The binder covers a face of a YdhG-like domain-containing protein from Actinomycetota. Strands form its floor, exposing leucine, isoleucine and methionine side chains, while the surrounding loops offer tyrosines, charged groups and open backbone. The 80-residue minibinder meets this surface with two helices and their adjoining loops. Every structure and outcome here is a prediction, with no experimental measurement behind it.

Target sequence: MDGPTEDAVTDLFAPYTPAVRDLAVRTRALVRSLIPDATEEIDTNPPLLGYTYRPGTYKGLILAIMPRKAYLNVIFSKGVELLELDSVGLLEGTGRLARHVKVREPEQLDRPELRTLITAAAARTPRAD

Starting binder, the first reference: NPPPSPGQMLAFLAILLELLSDSAKDPDVPREDFEELERQVLDFVKALLRVGALNGREFDEKVAIIEKARADFEERIRRQ

Backbone model:
Amino acid sequence: MDGPTEDAVTDLFAPYTPAVRDLAVRTRALVRSLIPDATEEIDTNPPLLGYTYRPGTYKGLILAIMPRKAYLNVIFSKGVELLELDSVGLLEGTGRLARHVKVREPEQLDRPELRTLITAAAARTPRAD
Amino acid sequence: NPPPSPGQMLAFLAILLELLSDSAKDPDVPREDFEELERQVLDFVKALLRVGALNGREFDEKVAIIEKARADFEERIRRQ
Repeated sequence: MDGPTEDAVTDLFAPYTPAVRDLAVRTRALVRSLIPDATEEIDTNPPLLGYTYRPGTYKGLILAIMPRKAYLNVIFSKGVELLELDSVGLLEGTGRLARHVKVREPEQLDRPELRTLITAAAARTPRAD
Repeated sequence: NPPPSPGQMLAFLAILLELLSDSAKDPDVPREDFEELERQVLDFVKALLRVGALNGREFDEKVAIIEKARADFEERIRRQ
């Protein structure tokens, strides 16, 4: 299964500020470097760039990048399972399943704790049958 | 990409509703960000009704969750 075109990804983030678009490019690069075998999947309402081992399923959803007006939400669909690894408290949220990390500045992407969460989210996500 | 099943769309909706509820209570989320997310989530709930992934009762239940999140947001703003 093929991921979205580069134009489609660009279009997804185009309505956002230059700062958010830059964060999106950088966050996407980080995620792709850490989980290169995950498939990218676009949703447009709400706008999301998802990372999945099983497109169109919740079971296969690793994480999603959701642009906001002044930051990105990196949403870990099963982020409750990652709380034991979150030594510095990057994960926000109170729900039964998901957690999120707000990315406001490029320097946040250099934190090894964020890389740990991304890698662990992928490791805990079932691959396609 | 094949379209997601109704069950998969409902699981995704649950994640969005959690995010909205958390955003309502989060002092770092200003009114314009909360209202944008609220609109996006409501539009998704309406789309699910249109395609039959929710019936009328389920739709009302999801709208009530959104309305509670709005109430929580307004209470937060009042206290700030």

## Design 1

The p.Asn1Arg + p.Glu32Gly variant is predicted to gain affinity. At the binder's N-terminus, Asn1 only grazes the target, whereas Arg1 forms a salt bridge with target Glu41. In helix 2, Gly32 gives up most of the glutamate's contact with target Lys69, and neighbouring binder Asp33 gains a hydrogen bond to that lysine's backbone. Either change could be responsible, and both enter the reference.

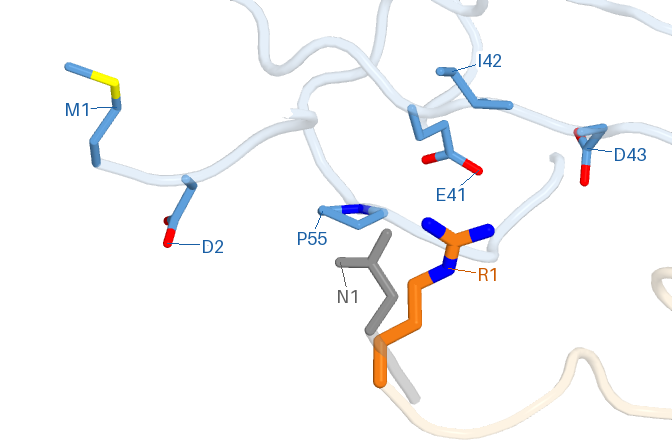
The p.Asn1Arg site near target Glu41, with the old side chain gray, the new one orange and target residues blue. Only one of the repeated predictions is pictured each time, with dashes for its possible hydrogen bonds; the text follows the consensus of the predictions, so the two can differ.

## Design 2

With p.Ala11Met + p.Asp22Leu + p.Glu36Asp, predicted binding drops sharply. No reliable pose emerges. In the reference, binder Ala11 rests against target Tyr58, binder Asp22 hydrogen-bonds to target Thr94, and binder Glu36 pairs with target Arg68. Leucine cannot make the aspartate's hydrogen bonds, one plausible cost among the three changes.

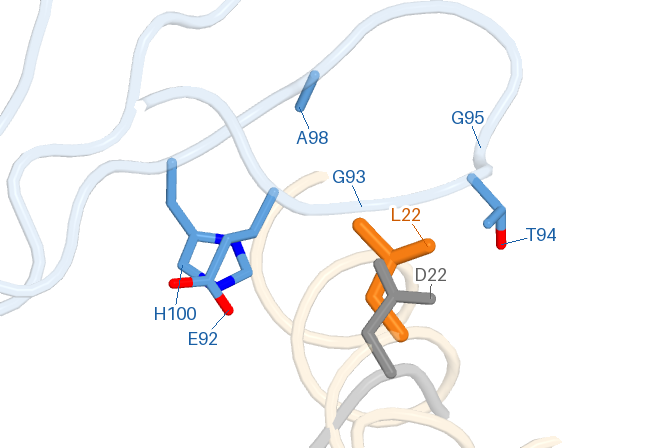
The p.Asp22Leu site beside target Gly93, Thr94 and His100.

## Design 3

The p.Arg1Tyr + p.Gln8Asn + p.Leu37Gln variant is expected to associate far less readily than the reference. Asn8 in helix 1 adds hydrogen bonds to the backbone of target Gly56 and Tyr58. However, binder position 1 loses its salt bridge, and Gln37 in helix 2 loses the leucine's contact with target Met66. The new bonds apparently cannot compensate.

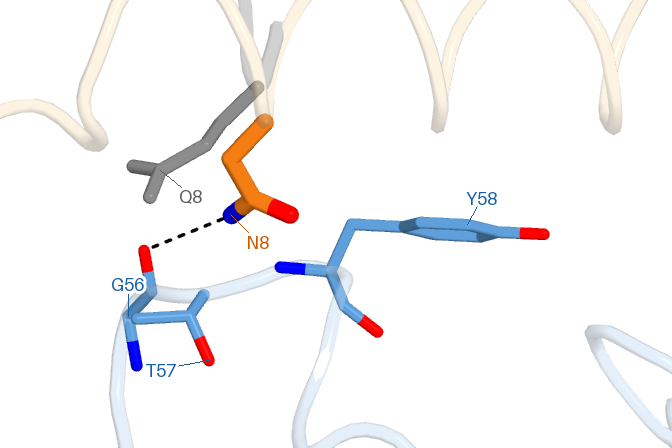
The p.Gln8Asn site beside target Gly56, Thr57 and Tyr58.

## Design 4

The p.Leu16Tyr + p.Pro30Met + p.Asp33Gln variant loses much of its predicted affinity. It cannot be placed with confidence, so the cause is unresolved. In the reference, binder Leu16 lies against target Pro46, binder Pro30 is peripheral, and binder Asp33 hydrogen-bonds to the backbone of target Lys69 and Ala70.

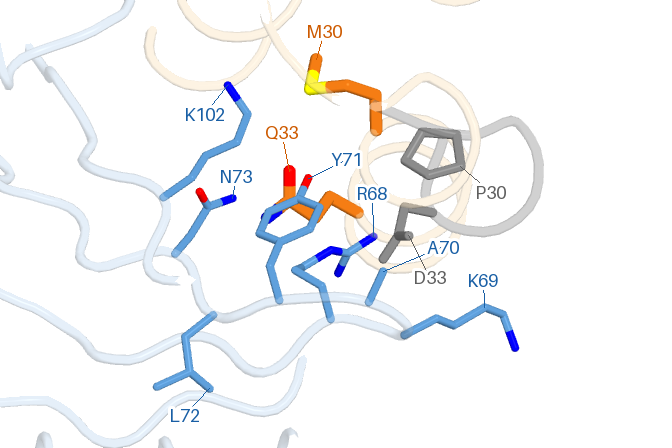
The p.Asp33Gln and p.Pro30Met sites, overlaid on the reference pose, near target Arg68 through Tyr71.

## Design 5

Given p.Leu16Met + p.Glu18Arg + p.Val29Asn, computed binding falls steeply. The pose is uncertain. In the reference, Glu18 of helix 1 hydrogen-bonds to the backbone of target Arg96, Leu97 and Ala98. A carboxylate can accept bonds from backbone amides and arginine's side chain cannot, making that substitution a likely suspect.

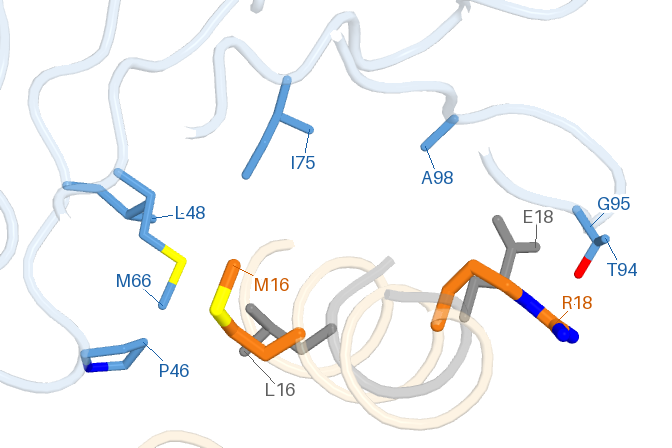
The p.Glu18Arg and p.Leu16Met sites with target Pro46, Met66, Gly95 and Ala98.

## Design 6

With p.Leu37Trp alone, the binder is predicted to associate much less readily. Trp37 retains contact with target Met66 and Arg68 and adds Pro46, yet binder Phe12, on the other helix, leaves target Thr57 and Tyr58. The bulky ring may disturb how the two helices sit, despite touching more of the target.

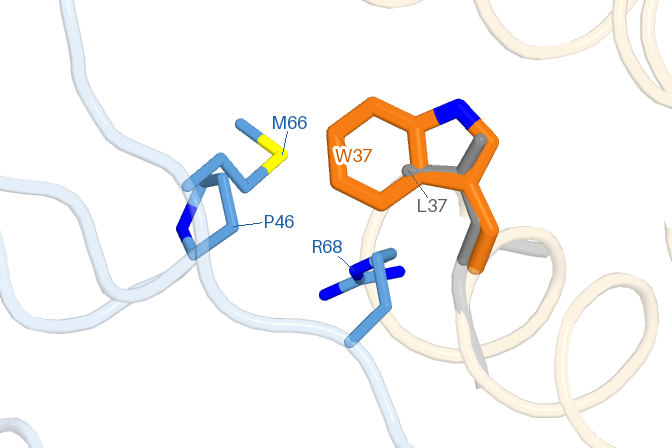
The p.Leu37Trp site among target Pro46, Met66 and Arg68.

## Design 7

The p.Phe12Met + p.Ala14Leu + p.Leu37Tyr variant suffers a large loss of modelled affinity. Binder Phe12 contacts target Thr57, Tyr58 and Leu61, whereas Met12 hardly reaches the surface. Binder Leu14 meets target Leu97, but binder Glu18 loses its hold on that residue. Binder Tyr37 keeps the leucine's partners, although its bulk may also cost something.

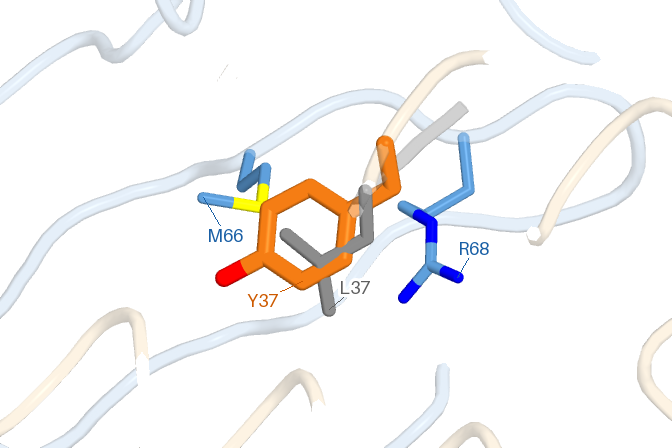
The p.Leu37Tyr site beside target Met66 and Arg68.

## Design 8

With p.Asp22Arg + p.Asp26Val + p.Gly32Tyr, binding is predicted to drop heavily. There is no dependable pose to inspect. The binder gives up the carboxylates that engage target Thr94 and Lys102, which probably matters more than the change at its marginal position 32.

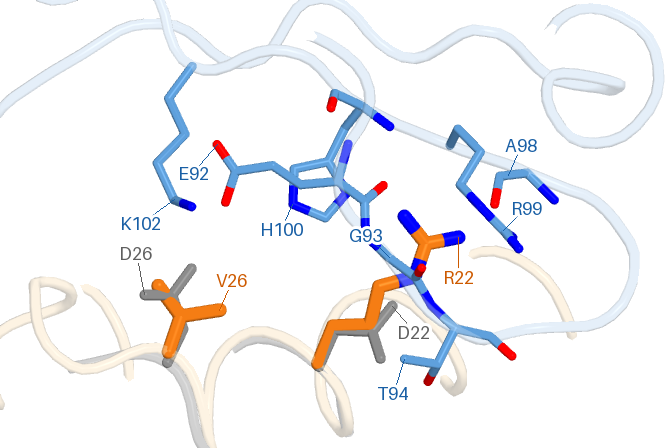
The p.Asp22Arg and p.Asp26Val sites, overlaid on the reference pose, near target Glu92, Thr94 and Lys102.

## Design 9

The p.Leu16Pro + p.Leu37Phe variant is computed to associate far less readily. Both new residues touch target Pro46, but binder position 37 leaves target Arg68, and the distant salt bridge to target Glu41 disappears. Proline lacks the amide hydrogen a helix needs and may distort helix 1, though its effect is not separated from the phenylalanine's.

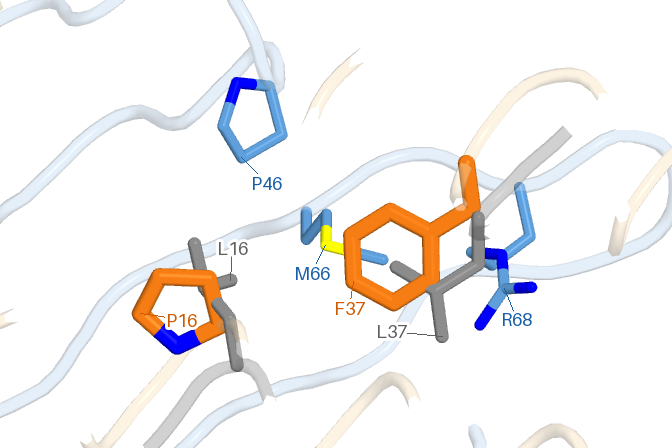
The p.Leu37Phe and p.Leu16Pro sites with target Pro46, Met66 and Arg68.

## Design 10

The p.Leu19Ile + p.Asp43Pro variant loses a great deal of predicted affinity. Ile19 in helix 1 keeps target His100 and adds Ile75, so its contacts show no obvious harm. Binder position 43 scarcely meets the target, but proline there may bend helix 2, consistent with binder Gln40 losing its hydrogen bond to target Arg68.

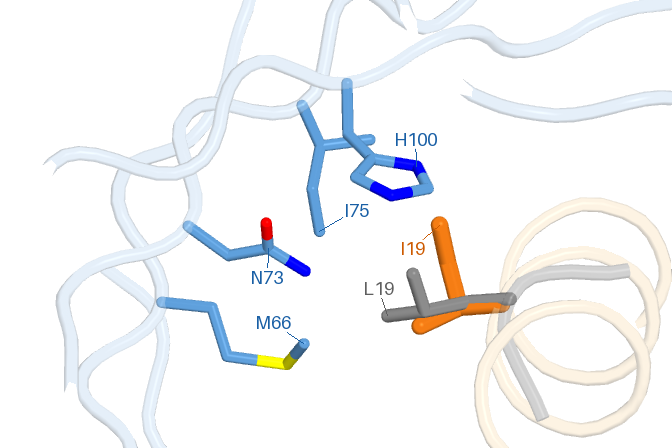
The p.Leu19Ile site near target Ile75 and His100.

## Design 11

Given p.Glu18Gly + p.Leu37Ile + p.Asp43Gly, modelled binding drops sharply. Binder Gly18 makes none of the glutamate's hydrogen bonds to the target loop, and binder Ile37 keeps target Arg68 but misses Met66. The glycines may also loosen both helices, so several costs probably overlap.

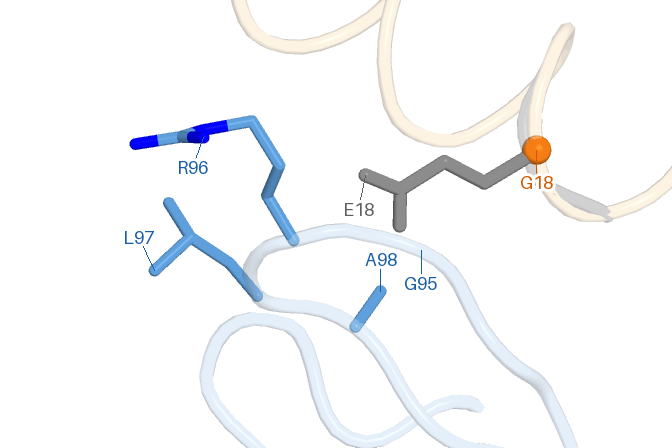
The p.Glu18Gly site beside target Gly95 through Ala98.

## Design 12

The p.Arg1Asn + p.Asp28Ser + p.Asp33Glu variant is predicted to associate more readily than the reference. Binder Asn1 trades the salt bridge for contact with target Pro4. In the binder's loop, Ser28 hydrogen-bonds to target Lys102, replacing a backbone bond to target Arg104. The longer binder Glu33 bonds to target Tyr71 instead of the Lys69 and Ala70 backbone.

The pose also shifts, moving binder Gln8 and Phe12 from target Thr57 toward Glu41, with Gln8 bonding to the backbone of target Ile42. No single substitution can take the credit, and all three pass into the new reference.

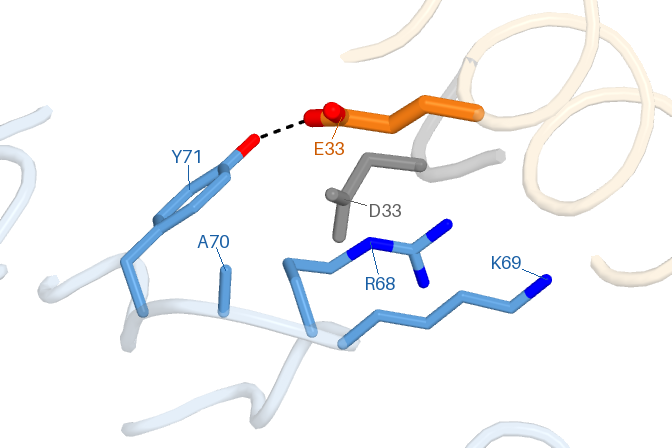
The p.Asp33Glu site beside target Arg68 through Tyr71.

## Design 13

The p.Pro4Lys + p.Leu37Glu variant is expected to lose substantial affinity. Both residues form salt bridges, binder Lys4 with target Asp43 and binder Glu37 with target Arg68. Meanwhile, position 37 leaves target Met66, and binder Gln8 leaves target Glu41 and Ile42. The added charge pairs seem a poor exchange for the existing fit.

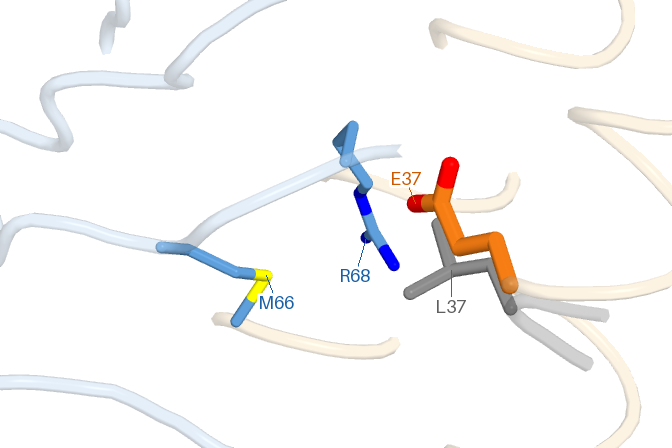
The p.Leu37Glu site beside target Met66 and Arg68.

## Design 14

With p.Leu16His + p.Glu33Asp + p.Phe44Val, predicted binding stays about level. Binder His16 keeps the leucine's contacts with target Pro46, Leu48 and Met66, suggesting that it fills similar space. Binder Asp33 loses target Tyr71, and Val44 in helix 2 largely withdraws from target Asp43 and Pro46. These losses carry no clear net cost, and the reference is unchanged.

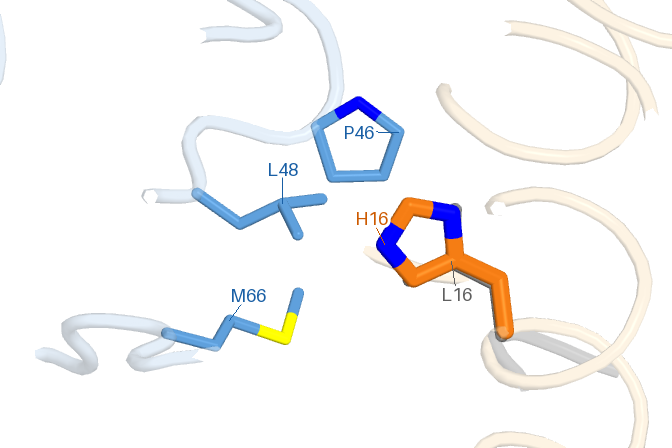
The p.Leu16His site among target Pro46, Leu48 and Met66.

## Design 15

The p.Ala14Ile variant is computed to associate more readily. This helix 1 position touches target Tyr58 both before and after, and the branched side chain may cover the ring better. Binder Glu33 also gains a salt bridge with target Arg68, so the benefit could be partly indirect. This design becomes the reference.

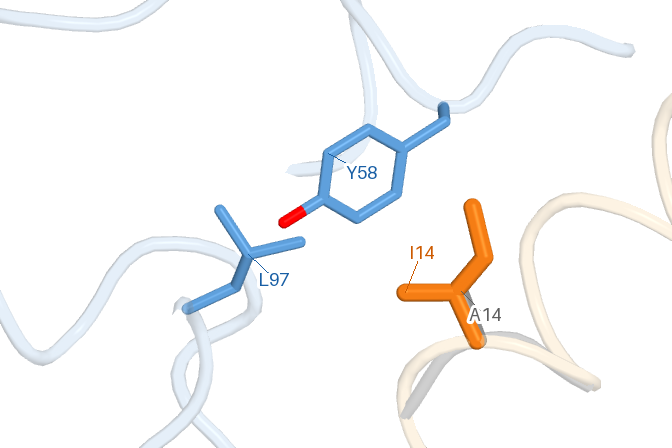
The p.Ala14Ile site near target Tyr58 and Leu97.

## Design 16

The p.Gly7Tyr + p.Gln8Lys + p.Ile14Tyr variant loses much of its predicted affinity. Binder Lys8 forms salt bridges with target Glu41 and Asp43 but gives up the bond to target Ile42. Binder Tyr14 leaves target Tyr58, and binder Tyr7 finds no stable partner. New charge pairs again appear unable to offset a changed fit.

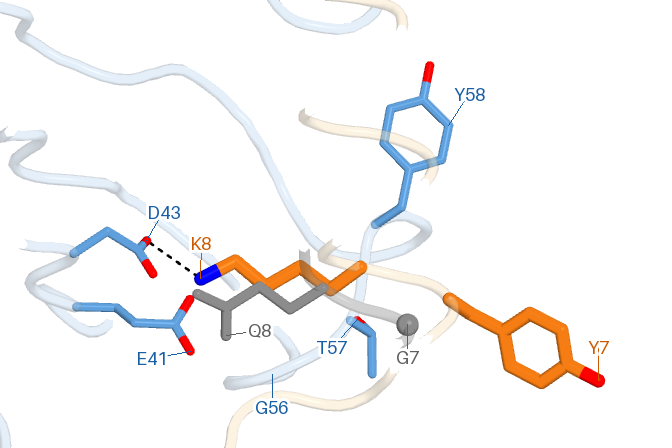
The p.Gln8Lys and p.Gly7Tyr sites near target Glu41, Asp43 and Tyr58, with the reference binder overlaid on the new pose.

## Design 17

Given p.Ala11Ile, modelled binding drops. Binder Ile11 extends the alanine's contact with target Tyr58 to Gly56 and Thr57, but binder Asn1 and Gln8 lose their partners. A small residue here probably lets the start of helix 1 settle against target Glu41 and Ile42.

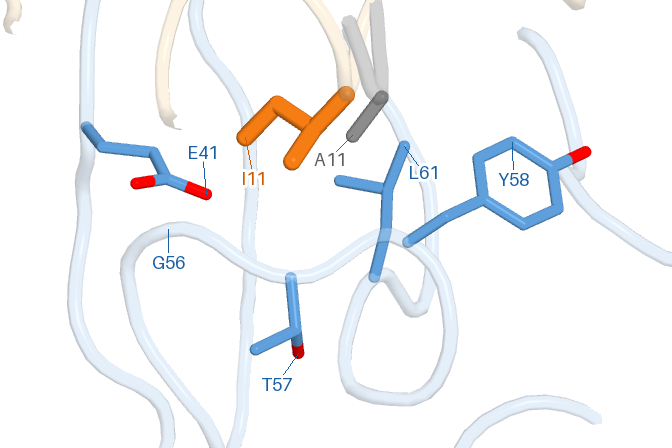
The p.Ala11Ile site near target Gly56, Thr57 and Tyr58.

## Design 18

The p.Ile15Lys + p.Ser28Tyr variant is expected to associate far less readily. No trustworthy pose results. In the reference, Ile15 of helix 1 sits on target Leu61, Ile75 and Ser77, a mostly nonpolar patch where burying a charge is likely costly. Replacing binder Ser28, which bonds to target Lys102, may contribute.

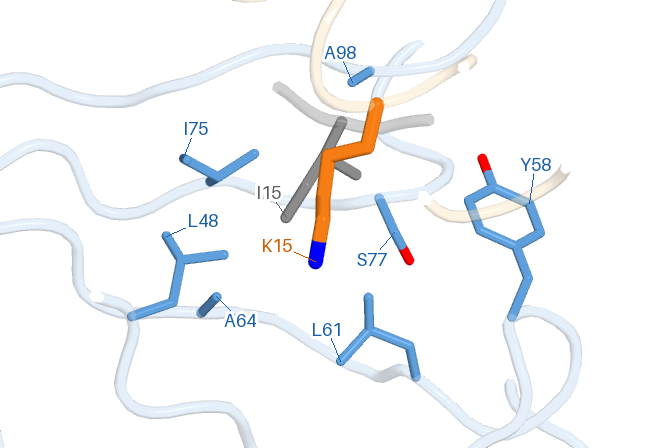
The p.Ile15Lys site among target Leu61, Ile75 and Ser77.

## Design 19

The p.Phe12His + p.Glu18Leu + p.Asp26Glu variant shows a large loss of computed affinity. Binder Phe12 covers target Asp43, Leu48, Gly50 and Leu61, whereas His12 makes no lasting contact. Binder Leu18 touches target Ala98 without the glutamate's hydrogen bonds. Binder Glu26 preserves the salt bridge to target Lys102, so the other two substitutions are the likelier causes.

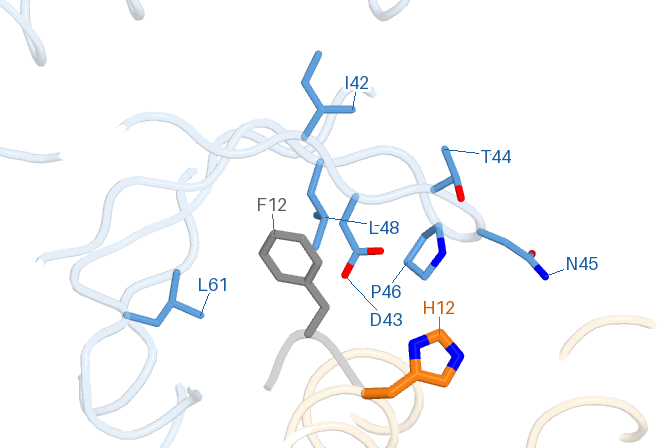
The p.Phe12His site near target Asp43, Leu48 and Leu61.

## What the predictions favor

Design 15 is the best overall, with predicted binding far better than the start's. Its net change is p.Ala14Ile + p.Asp28Ser + p.Glu32Gly + p.Asp33Glu, since position 1 returns to asparagine.

Final sequence: NPPPSPGQMLAFLIILLELLSDSAKDPSVPRGEFEELERQVLDFVKALLRVGALNGREFDEKVAIIEKARADFEERIRRQ

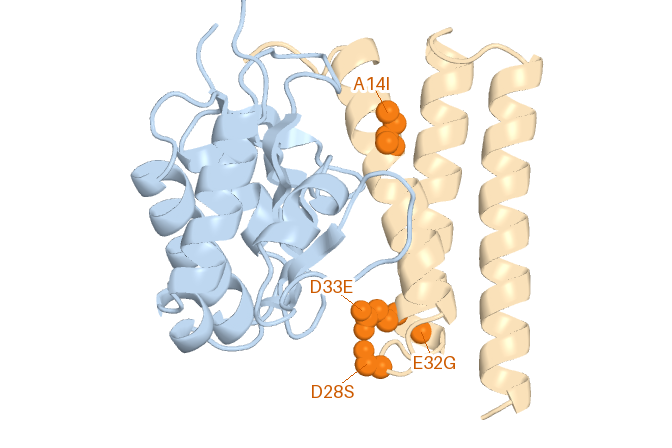
The whole final complex, with the target pale blue, the binder pale orange and side chains that differ from the start as orange spheres.

On the binder's helix 1, the predictions favor a nonpolar face of Phe12, Ile15, Leu16 and Leu19 over the target's strands, with histidine tolerated at 16 in one combination. Beside target Tyr58, single substitutions support isoleucine over alanine at binder position 14 and the reverse at 11. Binder Glu18 and Asp22 supply carboxylates to the target loop from Thr94 to Ala98. Every design replacing either fares far worse, though always with other substitutions present.

In the binder's loop and helix 2, the favored arrangement has Asp26 and Ser28 facing target Lys102, glycine at 32, and Glu33 and Gln40 engaging target Arg68, although their individual contributions are untested. Binder position 37 appears to want leucine's size and shape near target Met66. Aromatic, polar and beta-branched replacements all occur in designs with much weaker predicted binding, with only tryptophan tested alone.

The predictions argue against proline within the helices, charge on the nonpolar floor, and extra bulk or salt bridges that displace contacts elsewhere along the interface.